Designing a minibinder against spermine/spermidine acetyltransferase

A tryptophan on a β-strand, with leucines, a histidine and arginines nearby, marked the binding site on this spermine/spermidine acetyltransferase from the Terrabacteria group. All structures and binding effects described here were computed, not measured.

Target sequence: MNESSDGTAAVHLRRITADNVYRVCTLSDTLSADQRGMVADNGISLAEAHFADAAWYRAVYLGEEPIGFLLLDLGMDPDEPGVSLWRFMIAGPHQGRGYGRRVLETVVEHLRARGTTSLYTSYGQGPGSPEGFYRSLGFEPTGELVEDEIEAVLRW

Starting binder, 64 residues: VSDELDAQERQLEFLLREAEENGGPELYRRSLRRLLRSVRRQKRNGSSESAREEFDRQVDEDDR

Co-folded model of the target and the binder:
């Protein structure tokens, strides 16, 4: 059902441009109220990325339809964790179909190709938390908090 | 470049203190902390623009 038999060729990453920014930003409206409490609206995330030196982002597409948003912090600092996943969402109608897993696997492939061996994220707890999703992908809590969220890491 | 980053850091510190004191929204406070971390990292290490640009090219090649 949510296995990606037709998603192998269809789920991919694209730049956000004037042509798609409106549609990408409005994907946040498809999230449940609880989920909206766990991740900033895509439009806010894009505006923040404009001011963050190491921010890197993409739209997630299914064929020609934007279905999600991804924002990484690519900054490297000897005193801080490596690459971090700051924002990730899949639009409500497309959740539960394996697309999120496919996207993060693609991201991991790109990071691996650069010599990176881990990906960090953080998440809140409670209703709408993405904790179960990240744990299902192999993320494990580090035992630390990042700004009152649970920090977790995926290693490879 | 240093003076601009110093000014940005001071402003973000002010906004974060204000938000913490007044109970500002949690996502707003997290955003301020992440931006402050970015500015402080740039002051210590210089720009991450080169690493970001290289990753852009890598991903764009796969997406062609």
């Amino acid at each position: 059902m949510n296995e990606s038999s037709d998603g192998t060729a269809a789920v991919h990453l694209r730049r956000i441009t004037a042509d798609n920014v409106y549609r990408v930003c409005t994907l946040s409206d498809t999230l449940s109220a609880d989920q909206r409490g766990m991740v900033a609206d895509n439009g806010i995330s894009l505006a923040e990325a404009h001011f963050a030196d190491a921010a890197w982002y993409r739209a997630v597409y299914l064929g020609e339809e934007p279905i999600g948003f991804l924002l990484l912090d690519l900054g490297m600092d000897p005193d801080e964790p490596g690459v971090s996943l700051w924002r990730f969402m899949i639009a409500g109608p497309h959740q539960g179909r394996g697309y999120g897993r496919r996207v993060l696997e693609t991201v991991v492939e790109h990071l691996r190709a650069r010599g990176t061996t881990s990906l960090y994220t953080s998440y809140g707890q409670g209703p709408g938390s993405p904790e179960g999703f990240y744990r299902s992908l192999g993320f494990e809590p580090t035992g630390e908090l990042v700004e009152d969220e649970i920090e977790a890491v995926l290693r490879w | 470049v240093s003076d601009e980053l110093d000014a940005q850091e001071r402003q973000l510190e002010f906004l974060l203190r204000e938000a913490e004191e007044n109970g500002g929204p949690e996502l707003y406070r997290r955003s301020l902390r992440r931006l402050l971390r970015s500015v402080r990292r740039q002051k210590r290490n210089g720009s991450s623009e080169s690493a970001r640009e290289e990753f852009d090219r890598q991903v764009d090649e796969d997406d062609r």

In the starting model, the binder's third helix laid Phe55 and Val59 against that tryptophan, target Trp56, while its arginine-rich second helix crossed a largely acidic surface. Each mutant carried two binder mutations and was compared with the parent, the best design up to that point.

1. Gln42 to His with Gly46 to Gln was strongly disfavored by the calculation. In the parent, Gln42 on helix 2 rested against target Asp53, which Gly46 in the following loop only grazed. The mutant could not be placed reliably, so no new contacts explained the result. Glycine permits turns that other residues resist, and its loss may have strained the loop.

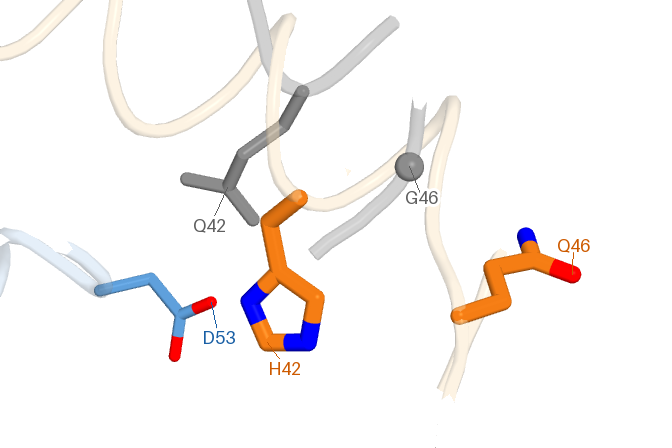
Gln42 to His and Gly46 to Gln near target Asp53, with old side chains gray, new ones orange and target residues blue. Each close-up shows one of several predicted models, with close polar atoms joined by dashes; the text goes by what most predictions agree on, which may be fewer bonds.

2. Arg44 to Lys with Val59 to Leu was predicted to impair binding. Arg44 on helix 2 had formed salt bridges with target Asp77 and Glu80, and Val59 had fitted against target Trp56 and His110. The mutant's position was uncertain, but lysine's shorter reach or leucine's extra bulk could have been responsible.

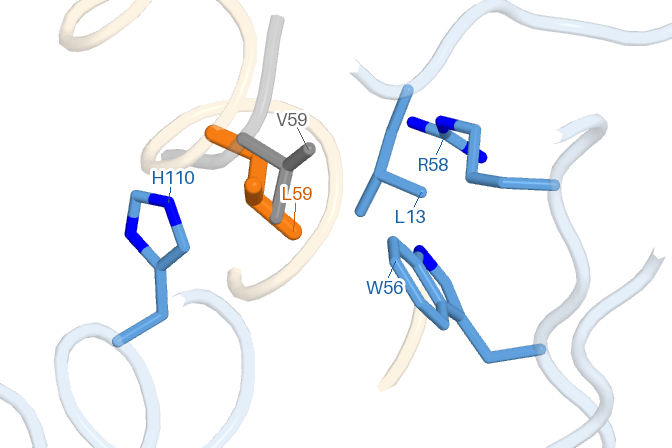
Val59 to Leu among target Leu13, Trp56, Arg58 and His110.

3. Ser31 to Tyr with Arg41 to Lys, both on helix 2, was computed to be unfavorable. Ser31 had hydrogen-bonded to target Glu48, and Arg41 had paired with target Asp73. No dependable complex emerged, perhaps because a tyrosine ring needs much more room than serine.

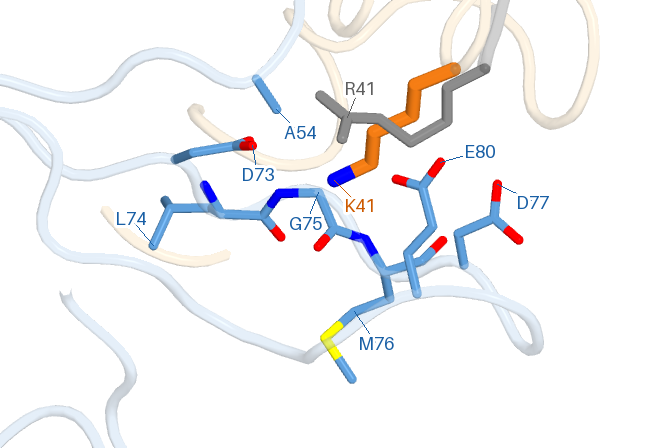
Arg41 to Lys, overlaid on the parent's pose, near target Asp73, Gly75 and Asp77.

4. Ser31 to Asn with Gln58 to Tyr was expected to give a weaker binder. The mutations replaced the hydrogen-bond partners of target Glu48 and the target His110 backbone, respectively, and the binding geometry was left unresolved. Both larger residues at binder position 31 had now fared poorly, hinting at limited space, though neither was tested alone.

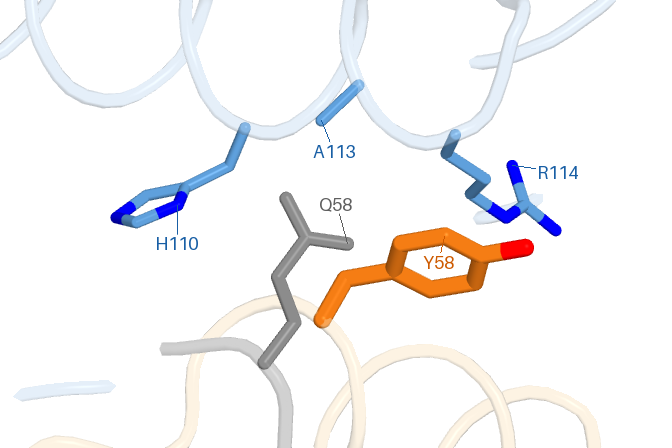
Gln58 to Tyr beside target His110, Ala113 and Arg114.

5. Asp56 to Phe with Asp63 to Trp, both on helix 3, was disfavored by the calculation. Asp56 had hydrogen-bonded to target Trp56 and paired with target Arg58, whereas Asp63 merely brushed target Leu13. The new arrangement was too uncertain to read, but phenylalanine could replace neither of those polar bonds.

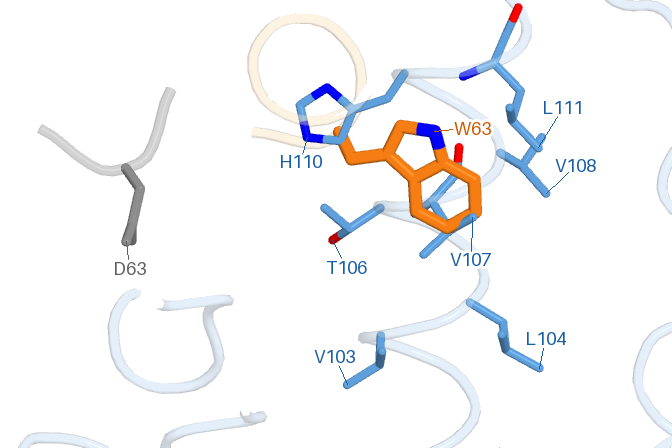
Asp63 to Trp, overlaid on the parent's pose, near target Val107, His110 and Leu111.

6. Arg37 to Asp with Arg41 to Lys was predicted to leave binding about unchanged, and the parent was kept. On helix 2, position 37 gave up its salt bridge to target Glu80 and brought a negative charge near target Asp73, while Lys41 preserved the bridge to that aspartate. This tolerance of lysine cast suspicion on Tyr31 in mutant 3.

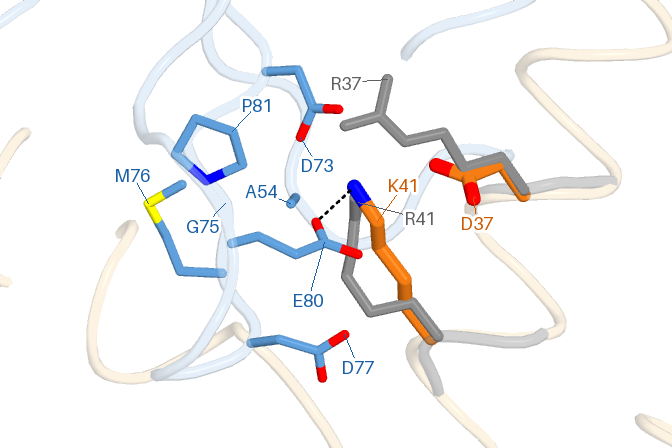
Arg37 to Asp and Arg41 to Lys near target Asp73, Asp77 and Glu80.

7. Arg30 to Ser with Glu61 to Asp was predicted to improve binding, and this mutant became the parent. Position 30 on helix 2 lost its salt bridge to target Glu149, and position 61 on helix 3 made no lasting contact before or after. Elsewhere, new bridges joined binder Arg34 to target Asp73 and binder Asp56 to target Arg15, so the benefit may have been indirect.

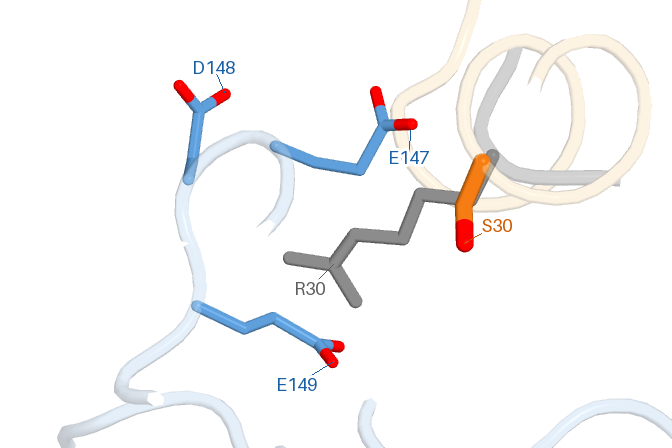
Arg30 to Ser beside target Glu147, Asp148 and Glu149.

8. Arg52 to Glu with Phe55 to Ala, both on helix 3, was computed to be unfavorable. Arg52 had hydrogen-bonded to the backbone of target Asp53, and Phe55 had nestled among target Trp56, Leu72, Leu74, His110, Leu111 and Arg114. Neither replacement held contact, and the binder shifted. Emptying that largely hydrophobic pocket was probably costly, although the charge reversal may also have contributed.

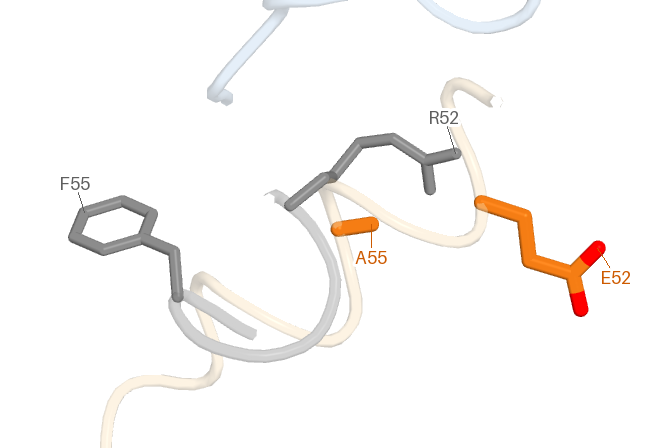
Arg52 to Glu and Phe55 to Ala, with the parent overlaid on the new pose and no target residue close enough to draw.

9. Ser48 to Met with Gln58 to Trp was expected to yield a weaker binder. In the binder's loop, Met48 kept the backbone hydrogen bond to target Asp53 but lost the one from serine's hydroxyl. On helix 3, Trp58 lay against target Ala113 and Arg114 without glutamine's bond to target His110. Added nonpolar surface apparently did not repay the lost bonds.

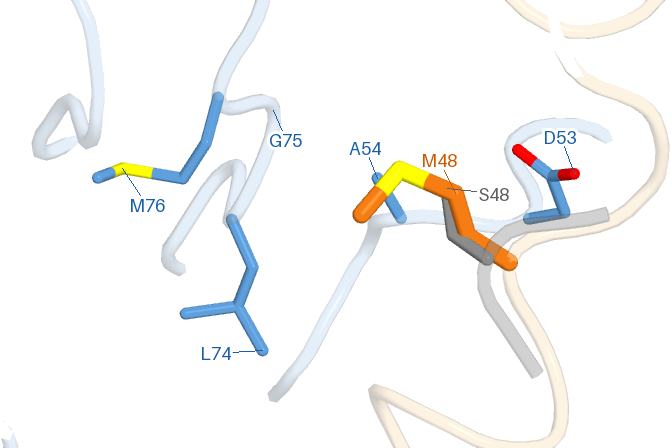
Ser48 to Met near target Asp53, Ala54 and Gly75.

10. Glu20 to Arg with Gln42 to Glu was favored by the calculation, and both were carried forward. Glu20 had made no stable contact, but Arg20 reached from helix 1 to pair with target Glu147. Binder Leu27 also settled against target Met38 and Val39. These gains plausibly outweighed any repulsion between Glu42 and target Asp53.

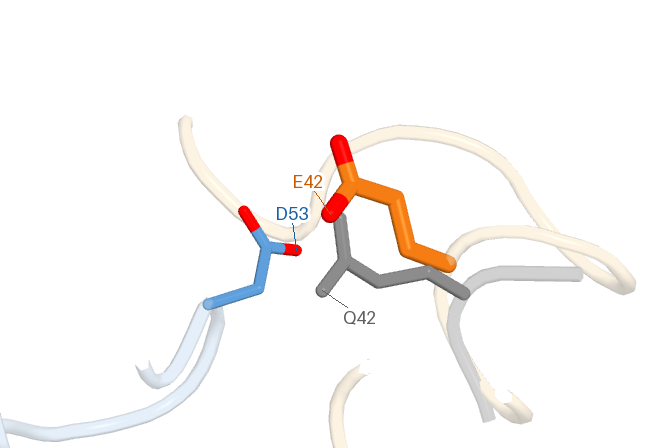
Gln42 to Glu beside target Asp53.

11. Ala51 to Tyr with Val59 to Thr, both on helix 3, was predicted to impair binding. Tyr51 met target Leu74, where alanine had hardly touched the target. Thr59 retained valine's packing and added a hydrogen bond to target Arg58. These contacts did not explain the setback, though partly burying a hydroxyl may have carried a cost.

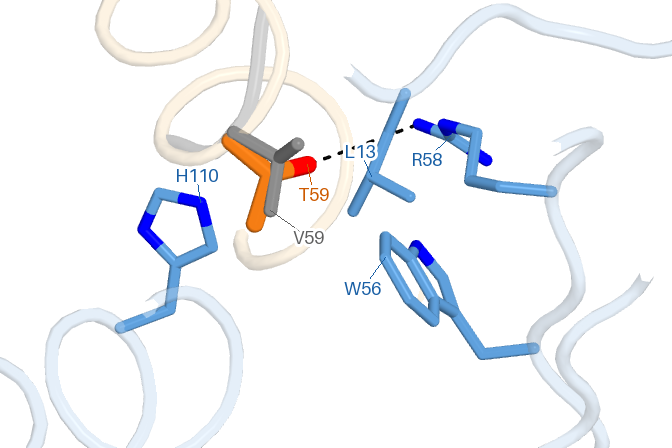
Val59 to Thr among target Leu13, Trp56, Arg58 and His110.

12. Arg41 to Gln with Asp56 to Leu was expected to make a far weaker binder. Arg41 had bridged to target Asp73 and Asp77, and Asp56 to target Arg15 and Arg58. No trustworthy placement was found, possibly because helices 2 and 3 each lost a charged anchor at once.

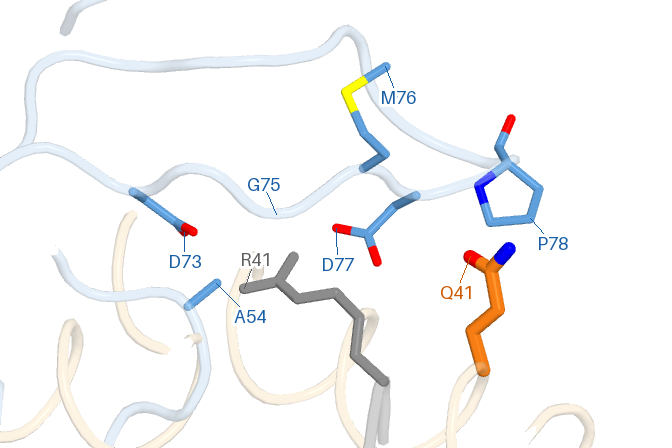
Arg41 to Gln, overlaid on the parent's pose, near target Asp73, Gly75 and Asp77.

13. Arg33 to Leu with Asp60 to Met was computed to be roughly neutral and was not retained. Leu33 on helix 2 still touched target Glu147 but lost the bridge to target Glu80. Met60 on helix 3 only skimmed target Arg15 and Arg58, the aspartate's former partners. A new bridge from binder Arg41 to target Glu80 may have compensated.

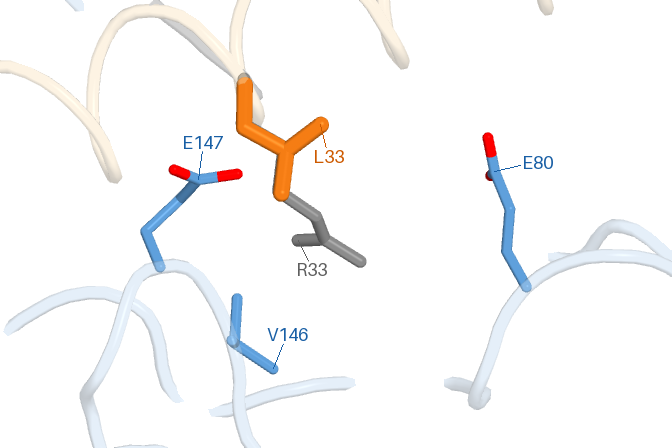
Arg33 to Leu near target Glu80, Val146 and Glu147.

14. Arg29 to Ala with Arg52 to Gln was disfavored by the calculation. Ala29 on helix 2 could not keep arginine's salt bridges to target Glu147 and Asp148. Gln52 leaned on target Ala55 instead of bonding to target Asp53. Removing positive charge beside these acidic loops was the likely cost.

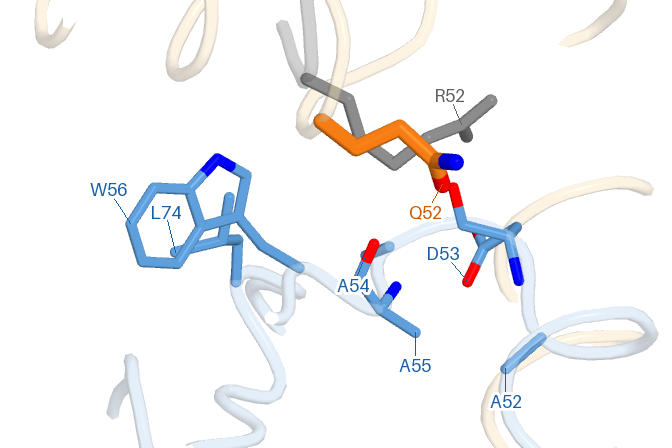
Arg52 to Gln near target Asp53, Ala54 and Ala55.

15. Glu26 to Arg with Gln58 to Leu was predicted to improve binding, giving a new parent. Glu26 on helix 2 had faced the like charges of target Asp148 and Glu149. Arg26 instead paired with the latter and hydrogen-bonded to the backbone of target Gly37. Leu58 traded a hydrogen bond to target His110 for packing against target Ala113. Turning repulsion into attraction probably helped, though neither mutation was isolated.

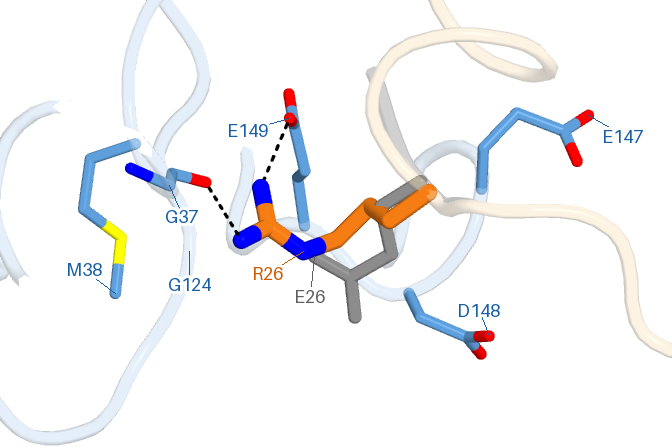
Glu26 to Arg near target Gly37, Asp148 and Glu149.

16. Ser30 to Glu with Asp56 to Phe was computed to be unfavorable. Unlike the loosely engaged serine, Glu30 bonded to target Trp86 and Arg87. Phe56 lay against target Trp56 but forfeited the hydrogen bond to it and the bridges to target Arg15 and Arg58. Alongside mutants 5 and 12, this suggested that binder position 56 needed its carboxylate.

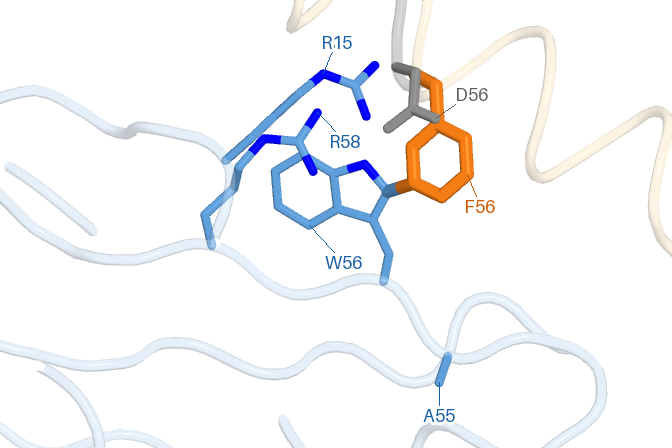
Asp56 to Phe among target Arg15, Trp56 and Arg58.

The best design was mutant 15, expected to be a far stronger binder than the start. It carried Glu20 to Arg, Glu26 to Arg, Arg30 to Ser, Gln42 to Glu, Gln58 to Leu and Glu61 to Asp.

Final binder: VSDELDAQERQLEFLLREARENGGPRLYRSSLRRLLRSVRREKRNGSSESAREEFDRLVDDDDR

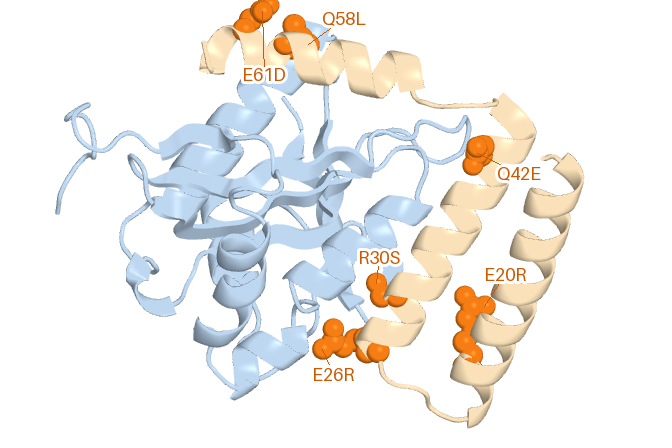
The final complex, with the target pale blue, the binder pale orange and side chains that differ from the start as orange spheres.

Because mutations came in pairs, the lessons for single positions remained inferences. The predictions favored positive side chains facing the target's acids: binder arginines at 20, 26 and 29 for target Glu147 to Glu149, at 34, 41 and 44 for target Asp73 and Asp77, and at 52 for target Asp53. Around target Trp56, they favored a binder with an aromatic ring at 55, a carboxylate at 56 and a compact nonpolar valine at 59. Small hydrogen-bonding serines suited binder positions 31 and 48.

The predictions disfavored mutants that enlarged those serines, replaced Gly46, shrank Phe55, made Asp56 hydrophobic or removed the positive charge at 29, 41 or 52. Yet salt bridges from binder positions 30, 33, 37 and 60 were given up without a net predicted loss, so where a charge sat appeared to matter more than simply having it.